# Mutating a minibinder against a blue copper domain protein

The target is a blue (type 1) copper domain-containing protein from Xanthomonadales.

Target sequence: MALLLWAAAAPGHALNNCLPGDFANTDLRGSNPVVIANDSPGNPFLYRPRCALIAAGTTVIFRAVPNFGMHPLFAGTVSAGMGNFDPTSPIGSANTGEEHSVVINEIGEFPYFCDFHLASGMFGSLMVVPQLFADDFE

Starting minibinder sequence: QNVYDELLSELEELKEIIEEMKEEGDEGLFEEAKRLFFRILVYFIAEEEELSEEEREYILKILEYFYEELKEFRRKLRERRAA

Modelled complex:
Amino acid sequence: MALLLWAAAAPGHALNNCLPGDFANTDLRGSNPVVIANDSPGNPFLYRPRCALIAAGTTVIFRAVPNFGMHPLFAGTVSAGMGNFDPTSPIGSANTGEEHSVVINEIGEFPYFCDFHLASGMFGSLMVVPQLFADDFE
Amino acid sequence: QNVYDELLSELEELKEIIEEMKEEGDEGLFEEAKRLFFRILVYFIAEEEELSEEEREYILKILEYFYEELKEFRRKLRERRAA
């Protein structure tokens, strides 16, 4: 029983379906700024990259096509088909304009979602690591 | 099992990959080690509250050690290619 739970999922740290491996596979620690945008013209109801690993102090630019009026951005989790806004998150929220830019200095996990399209999977998360681990080996 | 035991288990796996990487000088194993390293680091950060202060300090020291090992290996590989 316990081995299957460990192998299948590590609940409690998989916010907005971003697992540790998902963050490790989208390594943007060497990038500043980092852009997260809806996947237009592919699937405009999805943010890309969905799970991103970044370093503390990174400027994150959220972009929405056509704008955040169509894709209202909120910091927080999606669970059971519902968005849970976290007003303490450095990501904040955006419901107008085409860009929302923040600098994230806090270490940890910072999920976000589109309030109108979370049922389509328009949500993601940022994992922010300390600067001492920010060298990208290149 | 608890978070601490799982971290130690994952770090042992990483140690084995790093040792093989260094013995063989294998860039493919470096990429595997790097991916595993960051998977462990992310898990550590996400579950930090489940660890005592002593456990966090110990795990962080091991992570710093392996991070320096990966940096040194990559630097040496680049030096060999540039020569």
């Amino acid at each position: 029983m316990a081995l299957l739970l460990w192998a299948a999922a590590a609940p409690g740290h998989a916010l907005n379906n971003c697992l540790p491996g998902d963050f490790a596979n989208t390594d943007l620690r060497g990038s500043n700024p980092v852009v997260i945008a809806n996947d237009s013209p592919g699937n405009p109801f999805l943010y890309r990259p969905r799970c991103a690993l970044i370093a503390a102090g990174t400027t994150v630019i959220f972009r929405a096509v056509p704008n955040f009026g169509m894709h209202p951005l909120f910091a927080g989790t999606v669970s059971a088909g519902m968005g849970n806004f976290d007003p303490t998150s450095p990501i904040g929220s955006a419901n107008t304009g085409e860009e929302h830019s923040v600098v994230i200095n806090e270490i940890g996990e910072f999920p976000y979602f589109c309030d109108f399209h979370l049922a389509s999977g328009m949500f993601g998360s940022l994992m922010v690591v300390p600067q001492l681990f920010a060298d990208d080996f290149e | 099992q608890n978070v601490y035991d799982e971290l130690l288990s994952e770090l042992e796996e990483l140690k084995e990959i790093i040792e093989e990487m260094k013995e063989e000088g294998d860039e493919g194993l470096f990429e595997e080690a790097k991916r595993l390293f960051f998977r462990i680091l992310v898990y550590f950060i996400a579950e930090e509250e489940e660890l005592s202060e002593e456990e966090r300090e110990y795990i962080l020291k091991i992570l710093e050690y392996f991070y320096e090992e990966l940096k040194e290996f990559r630097r040496k590989l680049r030096e060999r290619r540039a020569a």

All structures and binding outcomes here are computed predictions from a modelled interface, not measurements.

## Round 1: Tyr67Glu + Arg74Gln

Both positions lie on the binder's helix 3. Tyr67 hydrogen-bonds to the backbone of target Phe133, Ala134 and Asp135 and leans on Phe137, while Arg74 bonds to the Phe137 backbone and forms a salt bridge with target Glu138. Swap in Tyr67Glu + Arg74Gln and the design ends up a far weaker predicted binder.

The variant cannot be placed reliably on the target. Losing a ring and a positive charge, while adding an acid near the target's acidic tail, probably undoes the grip there.

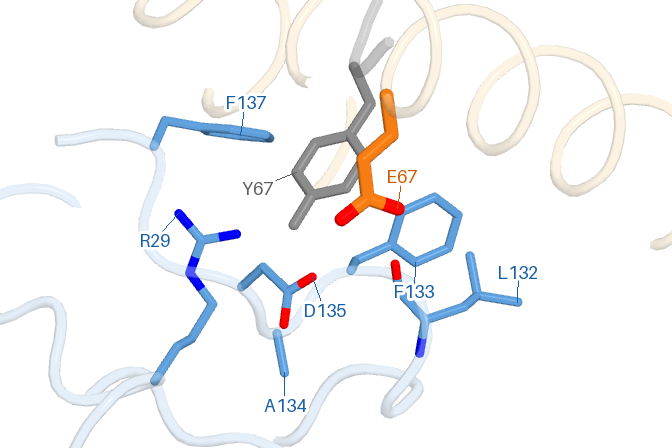
Tyr67Glu near target Phe133, Ala134, Asp135 and Phe137, with the old side chain gray, the new one orange and the target's residues blue. Here and below, any dashes link polar atoms that lie close in one sampled model; a bond that most other predictions lack is treated as absent in the text.

## Round 2: Tyr43Phe + Tyr67Glu + Leu70Phe

Binder Tyr43, on helix 2, touches target Trp6 and His13, and Leu70 joins Tyr67 against target Phe137. Together, these mutations are predicted to make the binder hold the target far worse.

Again no dependable complex emerges. Tyr67Glu, shared with round 1, is the natural suspect, although it is not tested alone.

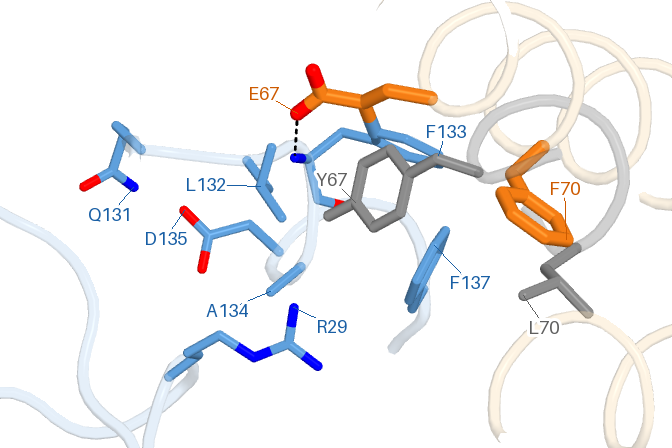
Tyr67Glu and Leu70Phe beside target Phe133, Asp135 and Phe137.

## Round 3: Arg39Leu + Glu47Gln + Glu64Lys

On helix 2, Arg39 lies over target Pro20 and Gly21, and Glu47 hydrogen-bonds to target His13. On helix 3, Glu64 rests against target Phe133. The modelled complex with this variant holds together much less tightly than with the running best.

Leu39 reaches target Leu3, Trp6 and Pro20, and Lys64 meets Leu132 and Phe133, but Gln47 has no lasting partner. The lost histidine hydrogen bond is a plausible cost, though the other mutations may contribute.

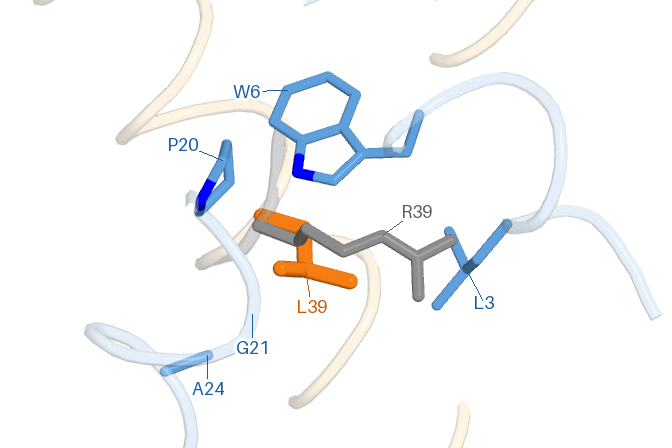
Arg39Leu among target Leu3, Trp6, Pro20 and Gly21.

## Round 4: Val42Arg + Glu47Gln + Arg78Met

Val42, on helix 2, sits against target Pro20, Phe23 and Met127, and Glu47 holds target His13. Arg78, late in helix 3, pairs with target Glu138 and bonds to the backbone there and at Phe137. With these mutations, the binder appears in the prediction to bind far less tightly.

There is no trustworthy arrangement to inspect. Arginine is probably too long and too charged for valine's hydrophobic patch, and the other changes remove charged groups that were making polar bonds.

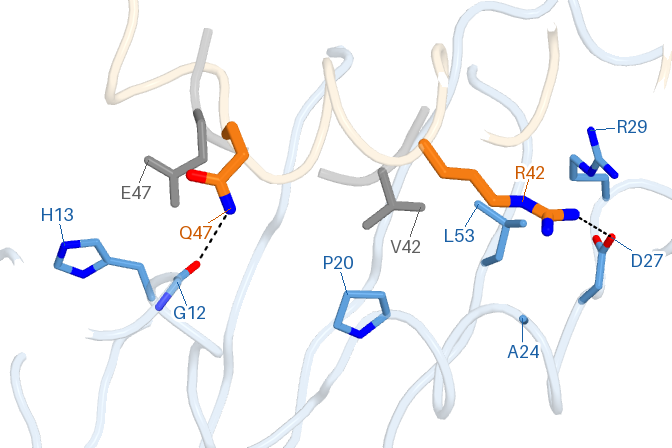
Val42Arg and Glu47Gln with target His13, Pro20, Ala24 and Leu53.

## Round 5: Glu64Thr + Arg74His

Binder Glu64 flanks target Phe133, and Arg74 ties down target Phe137 and Glu138. The thing to know about this pair of mutations is that it weakens the predicted interaction.

Thr64 only grazes target Leu132 and Phe133. His74 keeps the backbone hydrogen bond but not the salt bridge, and binder Arg78 loses its own backbone bonds. A shorter, mostly neutral histidine seems to do only part of arginine's job.

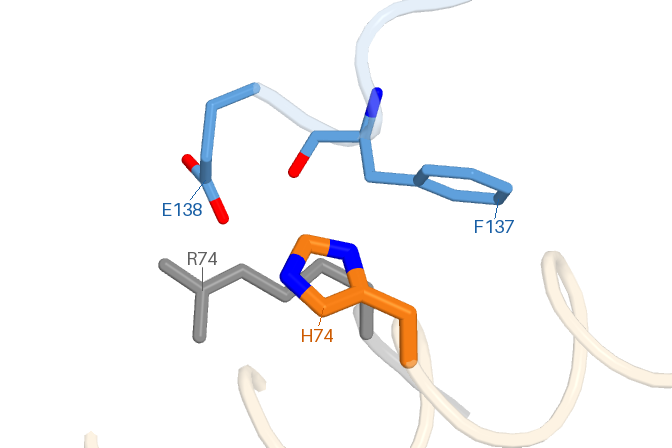
Arg74His next to target Phe137 and Glu138.

## Round 6: Leu63Ile + Arg78Glu

On helix 3, Leu63 touches target Phe133, and Arg78 offers its positive charge to target Glu138. The variant is expected to associate with the target far less readily than the running best.

Its position on the target is uncertain. Repulsion between the new glutamate and Glu138 seems a likelier cause than the modest reshaping at position 63.

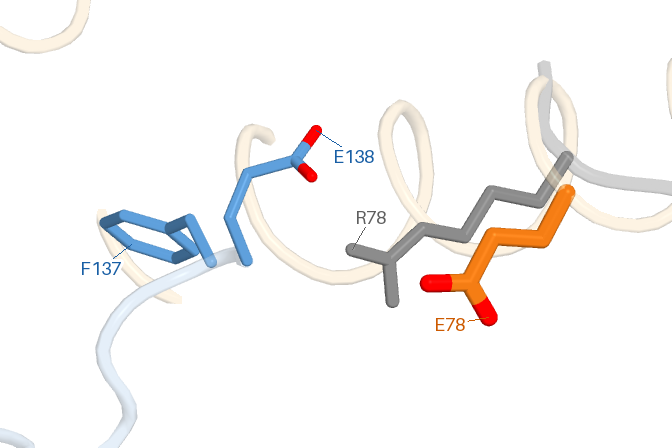
Arg78Glu alongside target Phe137 and Glu138.

## Round 7: Arg39Ile + Leu60Met

Binder Arg39 covers target Pro20 and Gly21 without forming a salt bridge, and Leu60, on helix 3, contacts target Phe133. Put in isoleucine and methionine and the design comes out a stronger predicted binder. Both mutations are carried forward in the new running best.

Ile39 keeps Pro20 and Gly21 and adds target Trp6, while Met60 stays on Phe133. Binder Arg35 gains a hydrogen bond to target Asn25, and Leu63 eases away from Phe133. A compact hydrophobe plausibly suits the proline surface better than arginine does, but the credit cannot be divided.

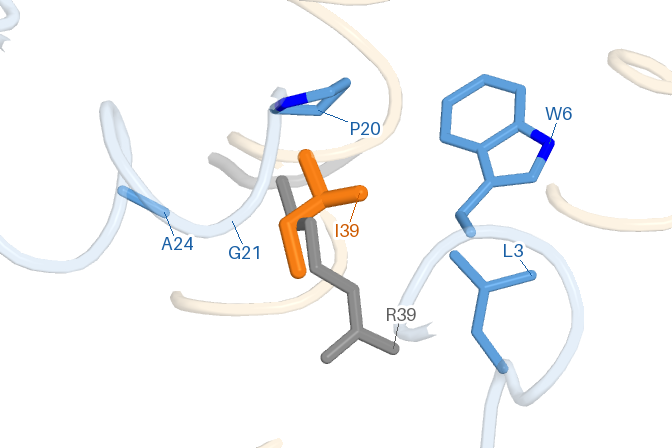
Arg39Ile with target Trp6, Pro20 and Gly21.

## Round 8: Phe38Asn + Leu63Asp + Leu70Phe

Phe38, on helix 2, lies against target Arg29, Leu53 and Phe137. Binder Leu63 now just brushes Phe133, and Leu70 meets Phe137. This combination makes the computed binding far worse.

No convincing placement is found. Asparagine and aspartate are costly to bury, so they probably spoil the binder's hydrophobic face. Leu70Phe again comes with harsher changes, leaving its own effect unknown.

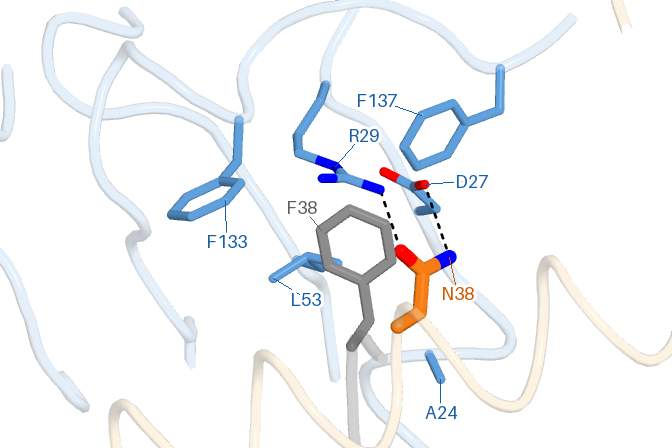
Phe38Asn near target Arg29, Leu53 and Phe137.

## Round 9: Glu10Asp + Ile40Val

Glu10 on helix 1 and Ile40 on helix 2 both touch target Trp6, and each mutation trims away a carbon. The resulting complex is predicted to be about as tight as that of the running best, which stays in place.

Neither shorter side chain keeps a steady hold on the target, suggesting that these Trp6 contacts contribute little.

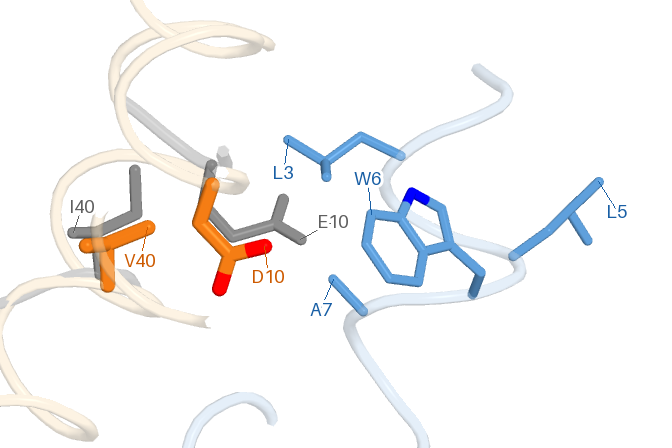
Glu10Asp and Ile40Val around target Leu3, Leu5, Trp6 and Ala7.

## Round 10: Phe30Asn + Tyr67Phe

Phe30, on helix 2, contacts target Phe137, and binder Tyr67 hydrogen-bonds to the backbone of Phe133 and Asp135. With Phe30Asn + Tyr67Phe, the modelled binder appears to grip far less tightly.

The binder shifts, Asn30 leaves the target, and Phe67 keeps ring contacts with Phe133 and Phe137 but no hydrogen bonds. Binder Arg74 also loses its backbone bond and salt bridge. The tyrosine hydroxyl, the Phe30 ring or both probably hold the target's tail in register.

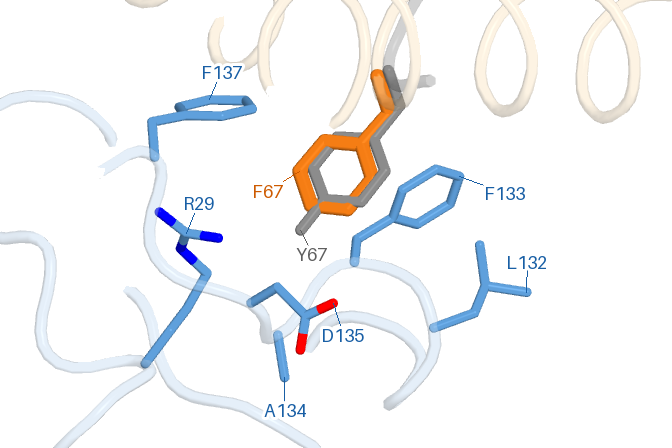
Tyr67Phe beside target Phe133, Asp135 and Phe137.

## Round 11: Ile17Val + Ala46Met + Glu48Lys

Ala46, on helix 2, scarcely reaches target His13, Glu109 and Met127. Neither Ile17 on helix 1 nor Glu48 on helix 2 has a regular target partner. What matters about this set is that it strengthens the predicted interaction, and all three mutations join the running best.

Met46 spreads across target Pro11, Ala14, Pro20, Phe23, Glu109 and Met127. Lys48 skims target Ile107, and Val17 stays off the interface. Binder Glu50 picks up His13, while Phe38 lets go of Phe137. The likeliest explanation is that flexible methionine fills a largely nonpolar hollow that alanine left empty, though it is not tested alone.

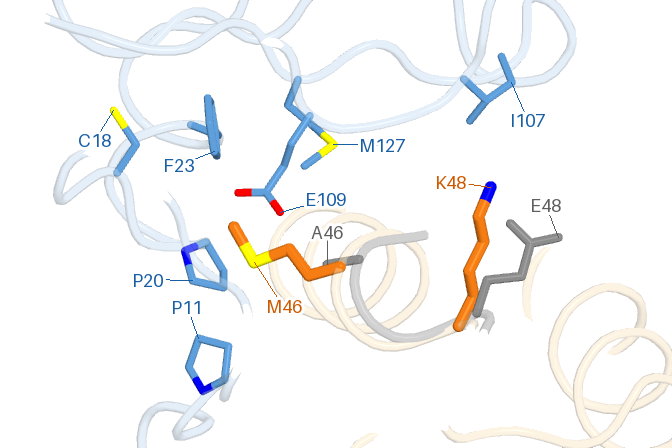
Ala46Met and Glu48Lys with target Pro11, Pro20, Phe23, Ile107, Glu109 and Met127.

## Round 12: Asn2Ser + Phe37His + Val42Ser

Binder Asn2 sits in a loop without steady target contact. On helix 2, Phe37 meets target Phe133, and Val42 meets Pro20, Phe23 and Met127. This variant is predicted to associate less readily than the running best.

His37 still touches Phe133, but Ser42 loses Phe23, binder Ile39 slips off Pro20, and Arg35 releases Asn25. More polar side chains probably match these oily surfaces less well.

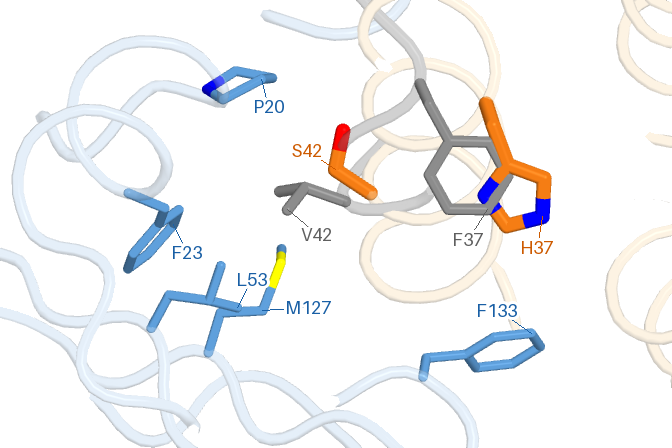
Val42Ser and Phe37His with target Pro20, Phe23, Met127 and Phe133.

## Round 13: Arg35Lys + Leu41Gln + Glu50Thr

Along helix 2, Arg35 hydrogen-bonds to target Asn25, Leu41 nestles against Val129 and Phe133, and Glu50 touches His13. Make these swaps and the design ends up a much weaker binder in the prediction.

The binder settles differently. Lys35 loses Asn25, Thr50 hardly reaches His13, and Ile39 and Val42 give up contacts around target Pro20 and Phe23. Gln41 keeps leucine's neighbours, so a polar amide now lies against nonpolar groups, which may be as costly as the lost hydrogen bond.

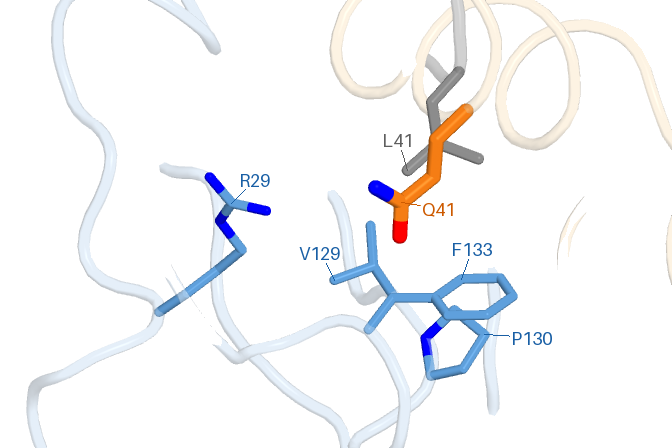
Leu41Gln near target Val129, Pro130 and Phe133.

## Round 14: Phe38Ile + Tyr43Phe

In the running best, Phe38 rests on target Arg29 and Leu53, and Tyr43 on target Pro11. The two mutations leave predicted binding about the same, and neither is kept.

Ile38 touches target Ala24 instead, and Phe43 stays on Pro11. Binder Lys34 gains a salt bridge to Glu138, while Tyr67 loses its bond to the Phe133 backbone. Gains and losses may cancel, and position 38 apparently tolerates a smaller hydrophobe.

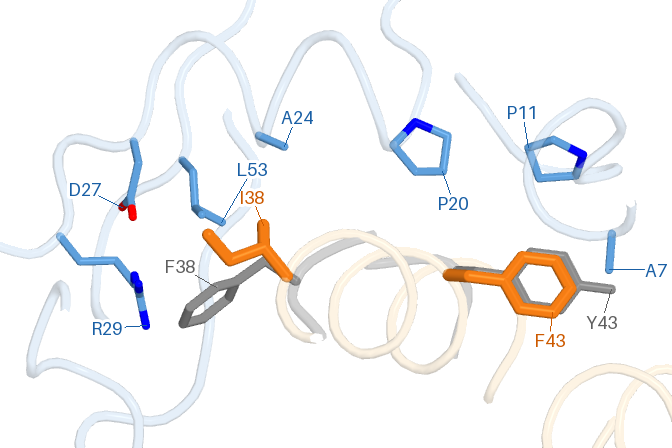
Phe38Ile and Tyr43Phe with target Pro11, Ala24, Arg29 and Leu53.

## Round 15: Ser9Met + Tyr43Phe

Ser9, on helix 1, makes no consistent target contact, and binder Tyr43 touches target Pro11. The computed complex is about as tight as with the running best, which is retained.

Met9 finds target Leu4, Phe43 lightly brushes Ala8 and Pro20, and binder Phe38 regains Phe137. The Tyr43 hydroxyl again looks dispensable, and contact near the target's N-terminus seems to buy little.

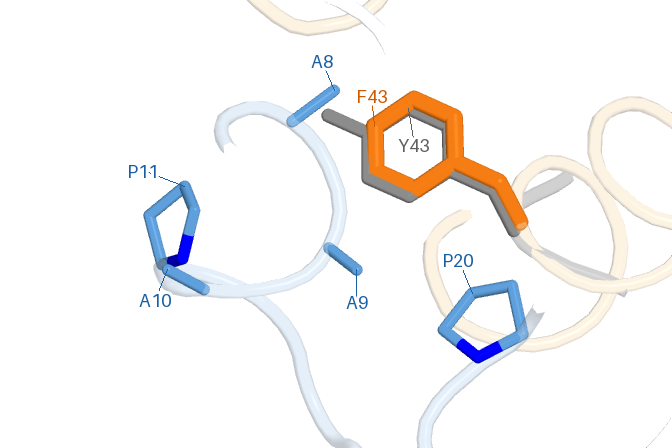
Tyr43Phe near target Ala8, Pro11 and Pro20.

## Round 16: Ile39Leu + Tyr43Phe + Arg74Glu

Binder Ile39 covers target Pro20 and Gly21, Tyr43 touches Pro11, and Arg74 clasps Phe137 and Glu138. With these mutations, the binder is predicted to bind far less tightly.

The complex rearranges. Glu74 sits against target Phe133 and bonds to the Ala134 backbone, while binder Phe30 and Lys34 lose Phe137. Leu39 only grazes target Trp6, and Phe43 disengages. Since Tyr43Phe is tolerated elsewhere, charge reversal opposite Glu138 is the likeliest cause, though Leu39 may share the blame.

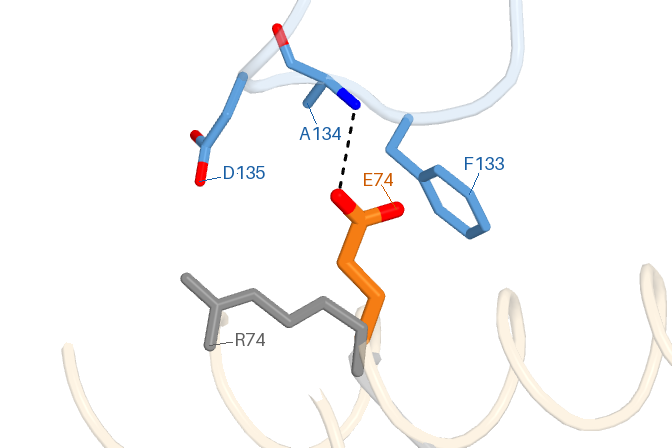
Arg74Glu with target Phe133, Ala134 and Asp135, the old binder overlaid on the new pose.

## The final design: Ile17Val + Arg39Ile + Ala46Met + Glu48Lys + Leu60Met

The overall best is the round 11 design, which includes the round 7 mutations. It is predicted to bind far better than the starting design, and its interface is modelled with confidence.

Final sequence: QNVYDELLSELEELKEVIEEMKEEGDEGLFEEAKRLFFIILVYFIMEKEELSEEEREYIMKILEYFYEELKEFRRKLRERRAA

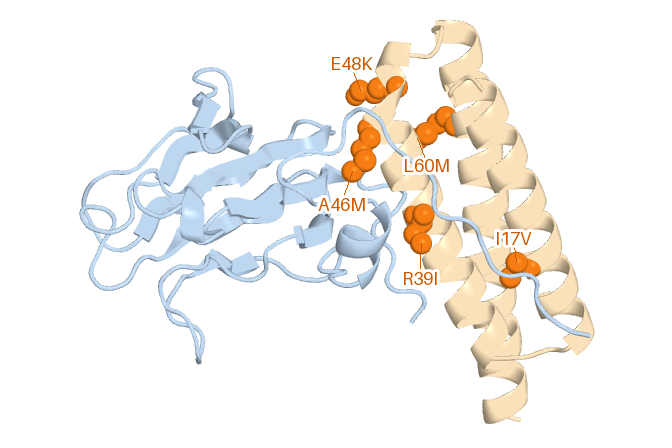
The whole final complex, with the target pale blue, the binder pale orange and the side chains that differ from the start as orange spheres.

## What this target wants from a binder

The predictions favor a binder that holds the target's tail, from Phe133 to Glu138. Binder Phe37, Leu41 and Met60 surround Phe133, while Phe30 and Leu70 meet Phe137. Tyr67 touches both rings and hydrogen-bonds to the backbone, and Arg74 and Arg78 supply long, positive side chains for Glu138.

They also favor a hydrophobic stripe along helix 2, with Ile39, Val42 and the longer Met46 covering the target patch around Pro20, Phe23 and Met127. Binder Ile45, never mutated, continues the stripe toward target Ile107 and Val129. At its edges, binder Arg35 and Glu47 hydrogen-bond to target Asn25 and His13, respectively.

The changes to avoid, judging from mutations made in combination, are acids facing the tail, loss of its arginine or tyrosine partners, and polar side chains at binder positions 30, 37, 38, 41 and 42. Hydrophobic substitutes at 38 and 43 appear tolerated, and contacts with target Leu4 and Trp6 seem to add little predicted affinity.